The target is a DUF1579 domain-containing protein from Mucilaginibacter sp. OK268. Its site comprises a β-sheet face, the edge strand near the C terminus and neighbouring loops.

Target sequence: MQIKLGIISILLMINTLNIQAQNAITPTTVPAMASFLEGSWQGEGEFTNGRKIAAKATFHLSLDSCWLSYTHEDRLPNTYKALSMWSIDRSKPSFSATIFDNFRGNRTFVGINTNPDLIILSRKDETKPQQTFERFRYMLIDKNHFQMSYERSLDGQSWKTIDTLLFKRE

Starting minibinder (79 residues): DLTEEELKKILEKASKLVKPTYEKEGKVHPKKVRLFKENDKTVKVVIEFQVEPKNGEPPYTITMVFEKINDEWKPTDLP

Computed backbone of the complex, before any changes:
């Protein structure tokens, strides 16, 4: 009975909320993903411990659509700011993303456009003595909303959520 | 579609992969499962676990994604 109740609860939680979104609104190419993101977005969310986050994100296709520039600015009390350049290549399902930030960071991620996520940016974190990984997940919700999560991992397969923001198109 | 028996097997496999690392920190239990269909034959399964730390820190989520490769459910590697 206890196992059945757990399985039933899990199955009730697996309802198909994302099936229509995946088929109707998820861009299937890097250029289409970039076109979807272009514009300005306001984000609100929280760290895992419940502390609030708010941010502005602005995406702009530049350099003859060869690059997607991306500015991310947290609102106080958070002070994180970043400028990123994402390569756009029509012939590839993956791209590179370089992120510069106001803590003197210069990080390069491998990006892919894949389901269930609109985009995943991932890299191995070489600043740690033990193998660790970090990634940003951008999950499309609808044409005017995406969710962004920052995650870390010790094995590259199981990912701990650090914070999550819901972005709304301005 | 994914059967209940297949989901149970995925959850067991996910638990075996997650628990060695995170049970050291606290109780680990499945929290949420989401299904994504890319076409009639291709399904990805997202498993979310909750970790309740022993030290009184707030609970946190661990996520894994599974896909079917050669009739076997396997976790997705980094891109």
């Amino acid at each position: 009975m206890q196992i059945k109740l757990g399985i039933i609860s899990i199955l009730l939680m697996i309802n198909t909320l994302n099936i229509q979104a995946q088929n109707a609104i998820t861009p299937t190419t890097v250029p289409a993903m970039a076109s979807f993101l272009e514009g300005s977005w306001q984000g609100e969310g929280e760290f895992t411990n419940g502390r609030k986050i708010a941010a502005k994100a602005t995406f702009h296709l530049s350099l003859d659509s060869c690059w997607l520039s991306y500015t991310h600015e947290d609102r106080l009390p958070n002070t994180y700011k970043a400028l990123s350049m994402w390569s756009i290549d029509r012939s590839k399902p993956s791209f590179s993303a370089t992120i510069f930030d106001n803590f003197r960071g210069n990080r390069t991620f491998v990006g892919i456009n894949t389901n269930p996520d609109l985009i995943i940016l991932s890299r191995k974190d070489e600043t740690k003595p033990q193998q660790t990984f970090e990634r940003f997940r951008y999950m499309l919700i609808d044409k005017n909303h995406f969710q962004m999560s920052y995650e870390r991992s010790l094995d590259g397969q199981s990912w701990k959520t650090i914070d999550t923001l819901l972005f709304k198109r301005e | 579609d994914l059967t209940e028996e297949e989901l149970k097997k995925i959850l067991e496999k996910a638990s075996k992969l997650v628990k060695p690392t995170y049970e050291k920190e606290g109780k680990v239990h499945p929290k949420k499962v989401r299904l994504f269909k890319e076409n009639d034959k291709t399904v990805k399964v997202v498993i979310e676990f909750q970790v309740e730390p022993k030290n009184g820190e707030p609970p946190y989520t661990i996520t894994m994604v599974f896909e079917k490769i050669n009739d076997e459910w396997k976790p997705t590697d980094l891109p």

The binder's third strand pairs with target Trp159 and Thr161, while its tail rests on the sheet. All substitutions are in the binder. The structures and binding outcomes here are computed predictions, with no measurements behind them.

## Design 1: K32R, E38D

Under K32R and E38D, predicted binding is much worse. Binder Lys32 has no steady contact, while Glu38 lies against target Asn115. Both charges are conserved, yet no reliable complex emerges, and the contacts do not explain why.

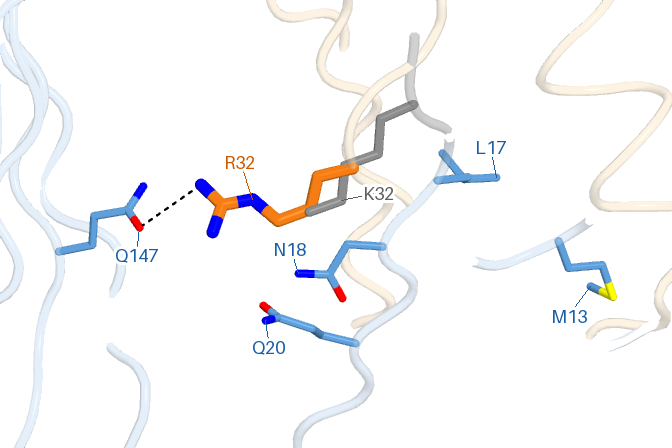
K32R near target Leu17, Asn18 and Gln20, with the old side chain gray, the new one orange and target residues blue. Only one of the repeated predictions is pictured each time, with dashes for its possible hydrogen bonds; the text counts only contacts that most of the models share.

## Design 2: L7Q, L78Q

For the L7Q/L78Q variant, we'd expect binding on par with the running best's. Binder Leu7 grazes target Ile14, and Leu78 packs against target Phe133, Gly156 and Trp159. Neither glutamine holds a contact, but the binder docks differently, which may offset the lost packing. The starting design stays.

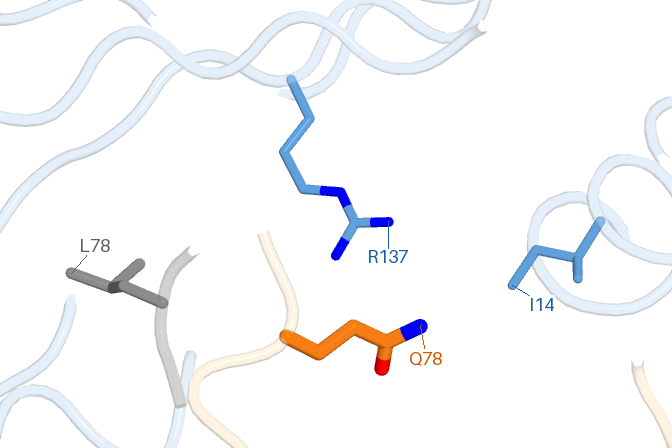
L78Q with target Ile14 and Arg137, the old binder overlaid on the new pose.

## Design 3: K37I, I62K

The K37I/I62K variant is predicted to be a far worse binder than the running best. Binder Lys37 only brushes the target, whereas Ile62 packs along target Ser158, Trp159 and Lys160. Placing a lysine beside Lys160 could cause repulsion, though the placement is too uncertain to tell.

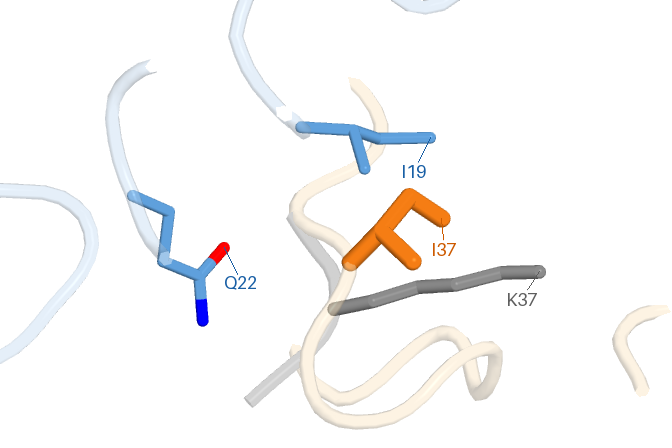
K37I with target Ile19 and Gln22, overlaid on the earlier pose.

## Design 4: E4Y, P79F

With E4Y and P79F, modelled binding drops sharply. Binder Glu4 skims target Leu11, and Pro79 sits on target Ile112. No dependable pose remains; the larger phenylalanine may not fit where proline does.

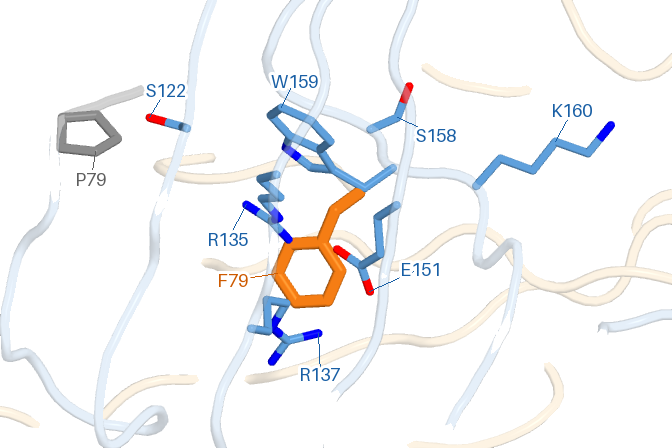
P79F with target Arg135, Arg137 and Trp159, overlaid on the earlier pose.

## Design 5: L35F, T63R

For L35F with T63R, we'd expect much weaker binding than the running best's. Binder Leu35 lacks a steady partner, while Thr63 makes a backbone hydrogen bond with target Trp159. Docking becomes uncertain, perhaps because arginine is less suited to strand pairing than β-branched threonine.

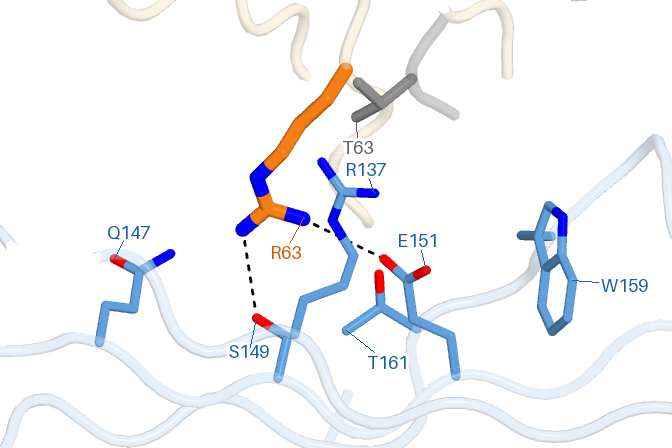
T63R near target Arg137, Trp159 and Thr161.

## Design 6: L35Y, E38R

The L35Y/E38R variant is predicted to be a far better binder than the running best, and replaces it. Previously without a partner, binder position 35 now packs against target Ile19, Gln20 and Ala21 and forms backbone hydrogen bonds with Gln20 and Gln22. Binder residue 38 leaves target Asn115 for Ala24 and Pro116, and hydrogen-bonds to the Thr26 backbone.

Binder Arg34 also trades an unfavourable approach to target Arg137 for hydrogen bonds with Gln20 and Gln22. This second strand pairing probably underlies the gain, though neither substitution is tested alone.

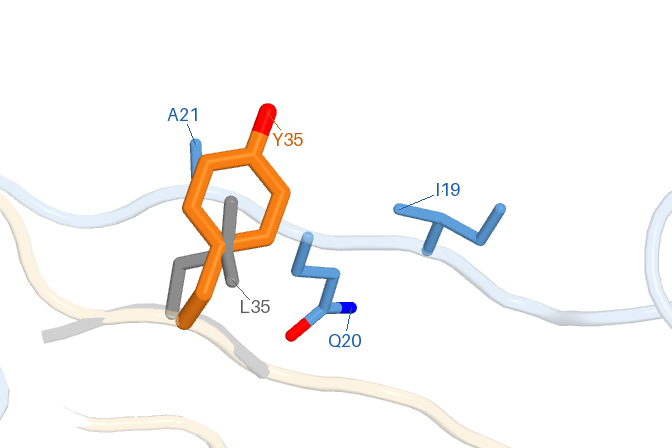
L35Y with target Ile19, Gln20 and Ala21, the old binder overlaid on the new pose.

## Design 7: K31H, T61S

Under K31H and T61S, computed binding is much worse. Binder Lys31 and Thr61 pair through their backbones with target Asn18 and Thr161, respectively. The variant has no trustworthy pose, possibly because serine favours a strand less than threonine does.

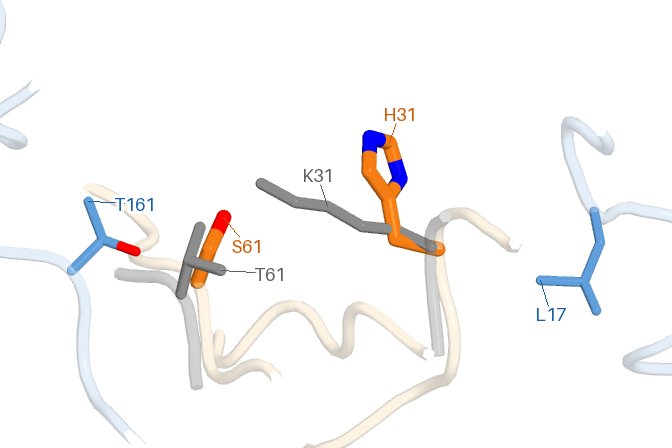
T61S and K31H with target Thr161 and Leu17.

## Design 8: F36L, R38Y

For F36L with R38Y, we'd expect far weaker binding than the running best's. Binder Phe36 lies against target Gln22, Asp117 and Met139, and Arg38 reaches the target's Thr26 backbone. Losing either the ring or the flexible hydrogen-bond donor could explain why no reliable complex forms.

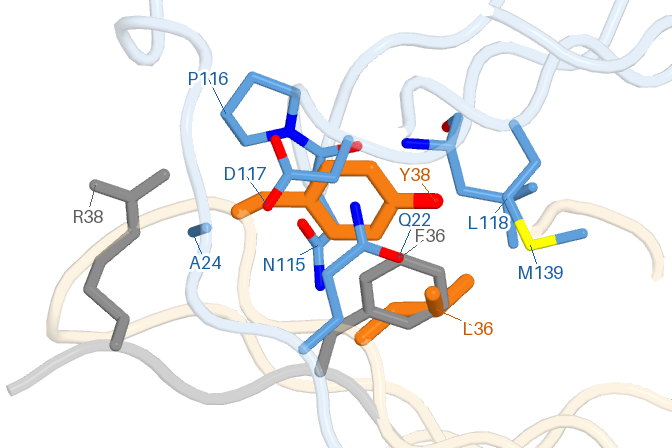
R38Y and F36L with target Gln22, Pro116 and Met139, overlaid on the earlier pose.

## Design 9: Y35L, F36Y

The Y35L/F36Y variant is modelled as a much worse binder than the running best. Binder Leu35 keeps the backbone pairing, which therefore does not require tyrosine, but loses packing against target Gln20. Binder Tyr36 hydrogen-bonds to target Gln22 and exchanges Asp117 for Pro116. Binder Arg34 loses its bonds to both target glutamines, suggesting that side-chain fit matters beyond the pairing itself.

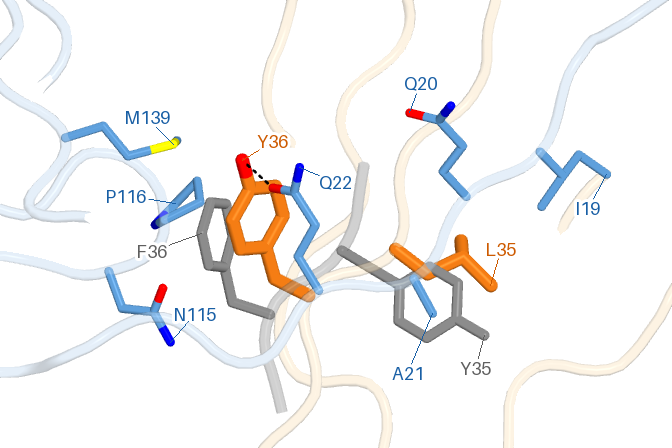
Y35L and F36Y with target Ile19 to Gln22, Pro116 and Met139.

## Design 10: K32Y, F36S

With K32Y and F36S, predicted binding falls steeply. Binder Lys32 rests on target Asn18, and Phe36 covers target Met139. Serine is probably too small and polar to replace that ring, but the resulting pose is too doubtful to interpret.

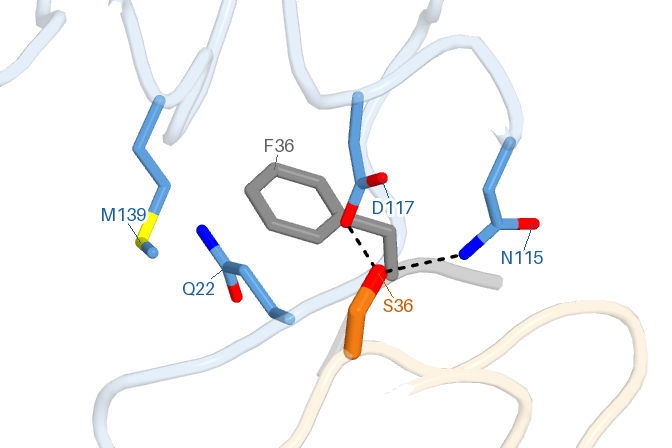
F36S with target Gln22, Asp117 and Met139.

## Design 11: V33Y, V43T

For V33Y with V43T, we'd expect much weaker binding than the running best's. Binder Val33 contacts target Leu17 and pairs with Asn18 and Gln20, while binder Val43 grazes target Asn115. No clear pose survives; tyrosine may crowd the paired strands.

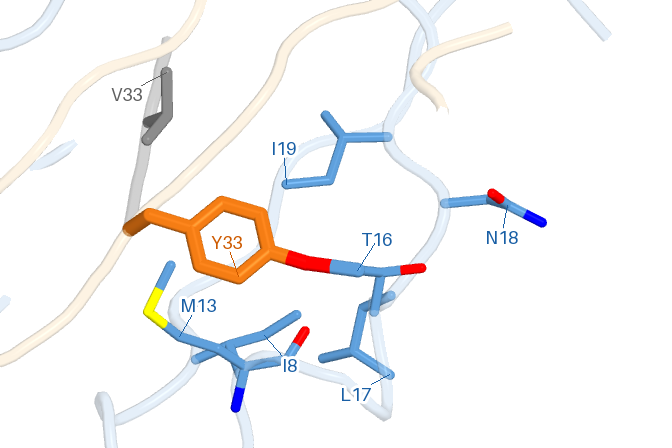
V33Y near target Met13, Leu17 and Asn18.

## Design 12: V43A, D77E

The V43A/D77E variant is predicted to be a far worse binder than the running best. Binder Val43 is marginal at the interface, whereas Asp77 hydrogen-bonds to target Gln157. Docking is unresolved, perhaps because the longer glutamate misplaces its carboxylate or alanine loosens the binder's own sheet.

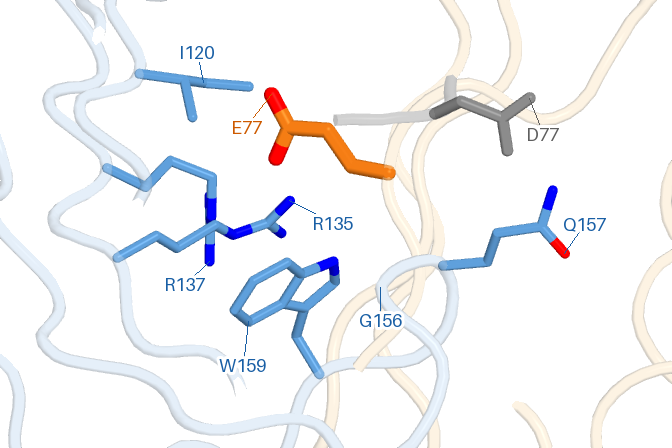
D77E with target Arg135, Gln157 and Trp159, overlaid on the earlier pose.

## Design 13: K44Q, D77H

Under K44Q and D77H, modelled binding is much worse, with no dependable pose. Binder Lys44 lies along target Leu118, and glutamine shortens that nonpolar stem. A second unfavourable replacement of binder Asp77 hints that target Gln157 prefers a short acidic partner, although neither replacement is isolated.

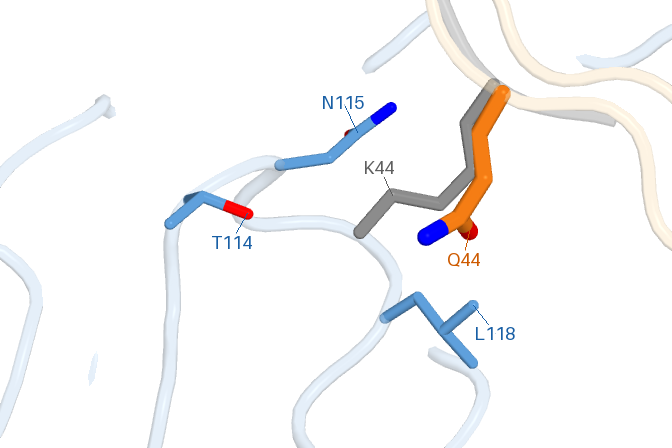
K44Q with target Thr114, Asn115 and Leu118, overlaid on the earlier pose.

## Design 14: E4D, L78F

For E4D with L78F, we'd expect weaker binding than the running best's. Binder residue 4 stays peripheral. Binder Phe78 gains packing on target Ser122 and a backbone bond with Gly156, but gives up leucine's packing against Phe133, Gly156 and Trp159. Binder Arg34 also loses its bond to target Gln22. Leucine seems the better shape in this pose.

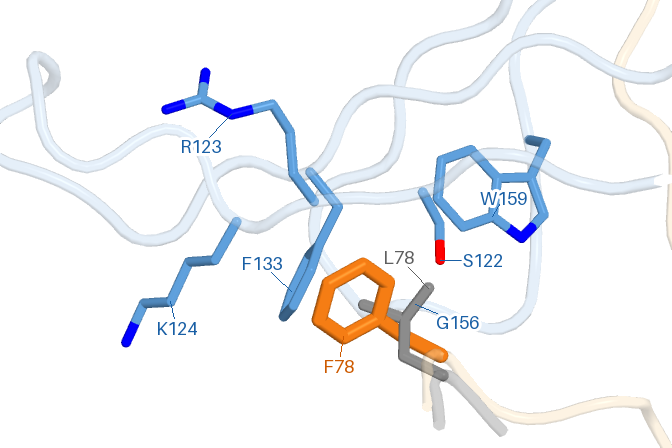
L78F with target Ser122, Phe133, Gly156 and Trp159.

## Design 15: L17T, I62V

The L17T/I62V variant is predicted to be a better binder than the running best, and is carried forward. Binder Leu17 brushes target Gln157; threonine also skims Asp155 and Ser158, and may suit this polar loop. Binder Val62 retains target Ser158 but loses Trp159 and Lys160, so the contacts do not readily explain the gain.

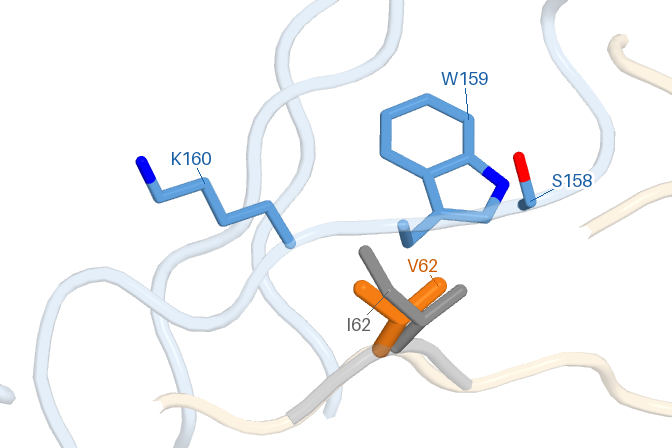
I62V with target Ser158, Trp159 and Lys160.

## Design 16: L11A, V65F

With L11A and V65F, computed binding is far worse. Binder residues 11 and 65 lose their packing on target Leu17 and Leu118, respectively, and Phe65 merely grazes target Arg135 and Arg137. The binder shifts, pulling its Pro30 off target Met13 and Leu17 and breaking the backbone bond between binder Lys31 and target Asn18. Both hydrophobic contacts appear sensitive to size, though their effects cannot be separated.

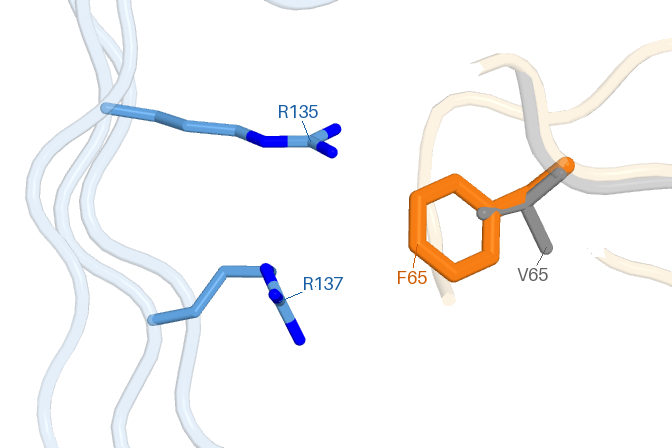
V65F with target Arg135 and Arg137, the old binder overlaid on the new pose.

## Design 17: Y22W, T76L

For Y22W with T76L, we'd expect stronger binding than the running best's, and both are kept. Binder Tyr22 only skims target Ser158 and Lys160, whereas tryptophan hydrogen-bonds to the serine and packs against the lysine, plausibly using its indole NH and broad ring. Binder residue 76 adds only glancing contacts with target Thr114, Ile120 and Gln157 to that with Gly156.

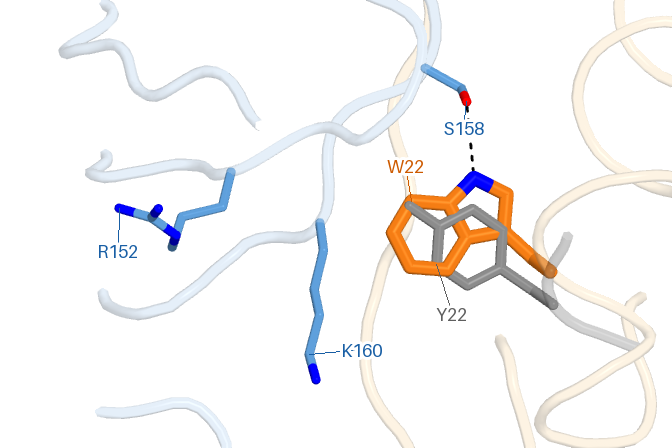
Y22W with target Arg152, Ser158 and Lys160.

## The resulting binder

Design 17 is best overall, with a confidently modelled interface and far stronger predicted binding than the start. It carries L17T, Y22W, L35Y, E38R, I62V and T76L.

Final sequence: DLTEEELKKILEKASKTVKPTWEKEGKVHPKKVRYFKRNDKTVKVVIEFQVEPKNGEPPYTVTMVFEKINDEWKPLDLP

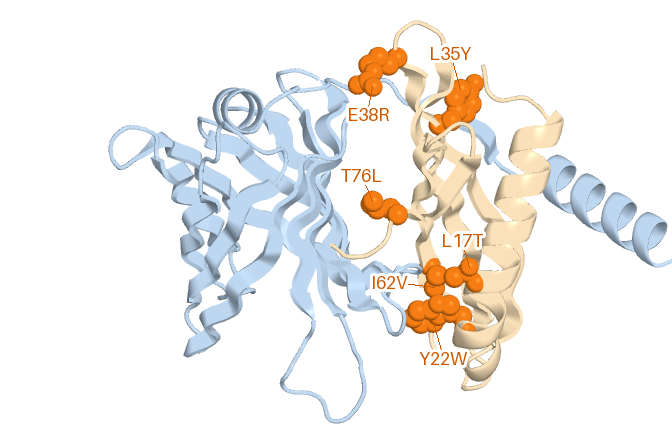
The final complex, with the target pale blue, the binder pale orange and substituted side chains as orange spheres.

The predictions favour a binder that pairs with two target strands: binder residues 31, 33 and 35 with target Asn18, Gln20 and Gln22, and binder Thr61 and Thr63 with target Thr161 and Trp159. Compact β-branched residues suit binder positions 33 and 61 to 63. Aromatic rings suit position 35 over target Ile19 to Ala21, position 36 over Met139, and position 22 beside Ser158 and Lys160. Binder Arg38 accompanies the largest gain, but has no steady contact in the final model.

Medium-sized aliphatic residues are favoured at binder positions 11, 65 and 78, against target Leu17, Leu118 and the Phe133/Trp159 patch. Binder Lys44 and Asp77 supply hydrogen bonds to target Thr114 and Gln157. Because the substitutions come in pairs, these preferences remain inferences. They argue against bulky rings at binder positions 33, 65, 78 and 79, positive charge at 62 or 63, and shrinking Leu11 or Phe36.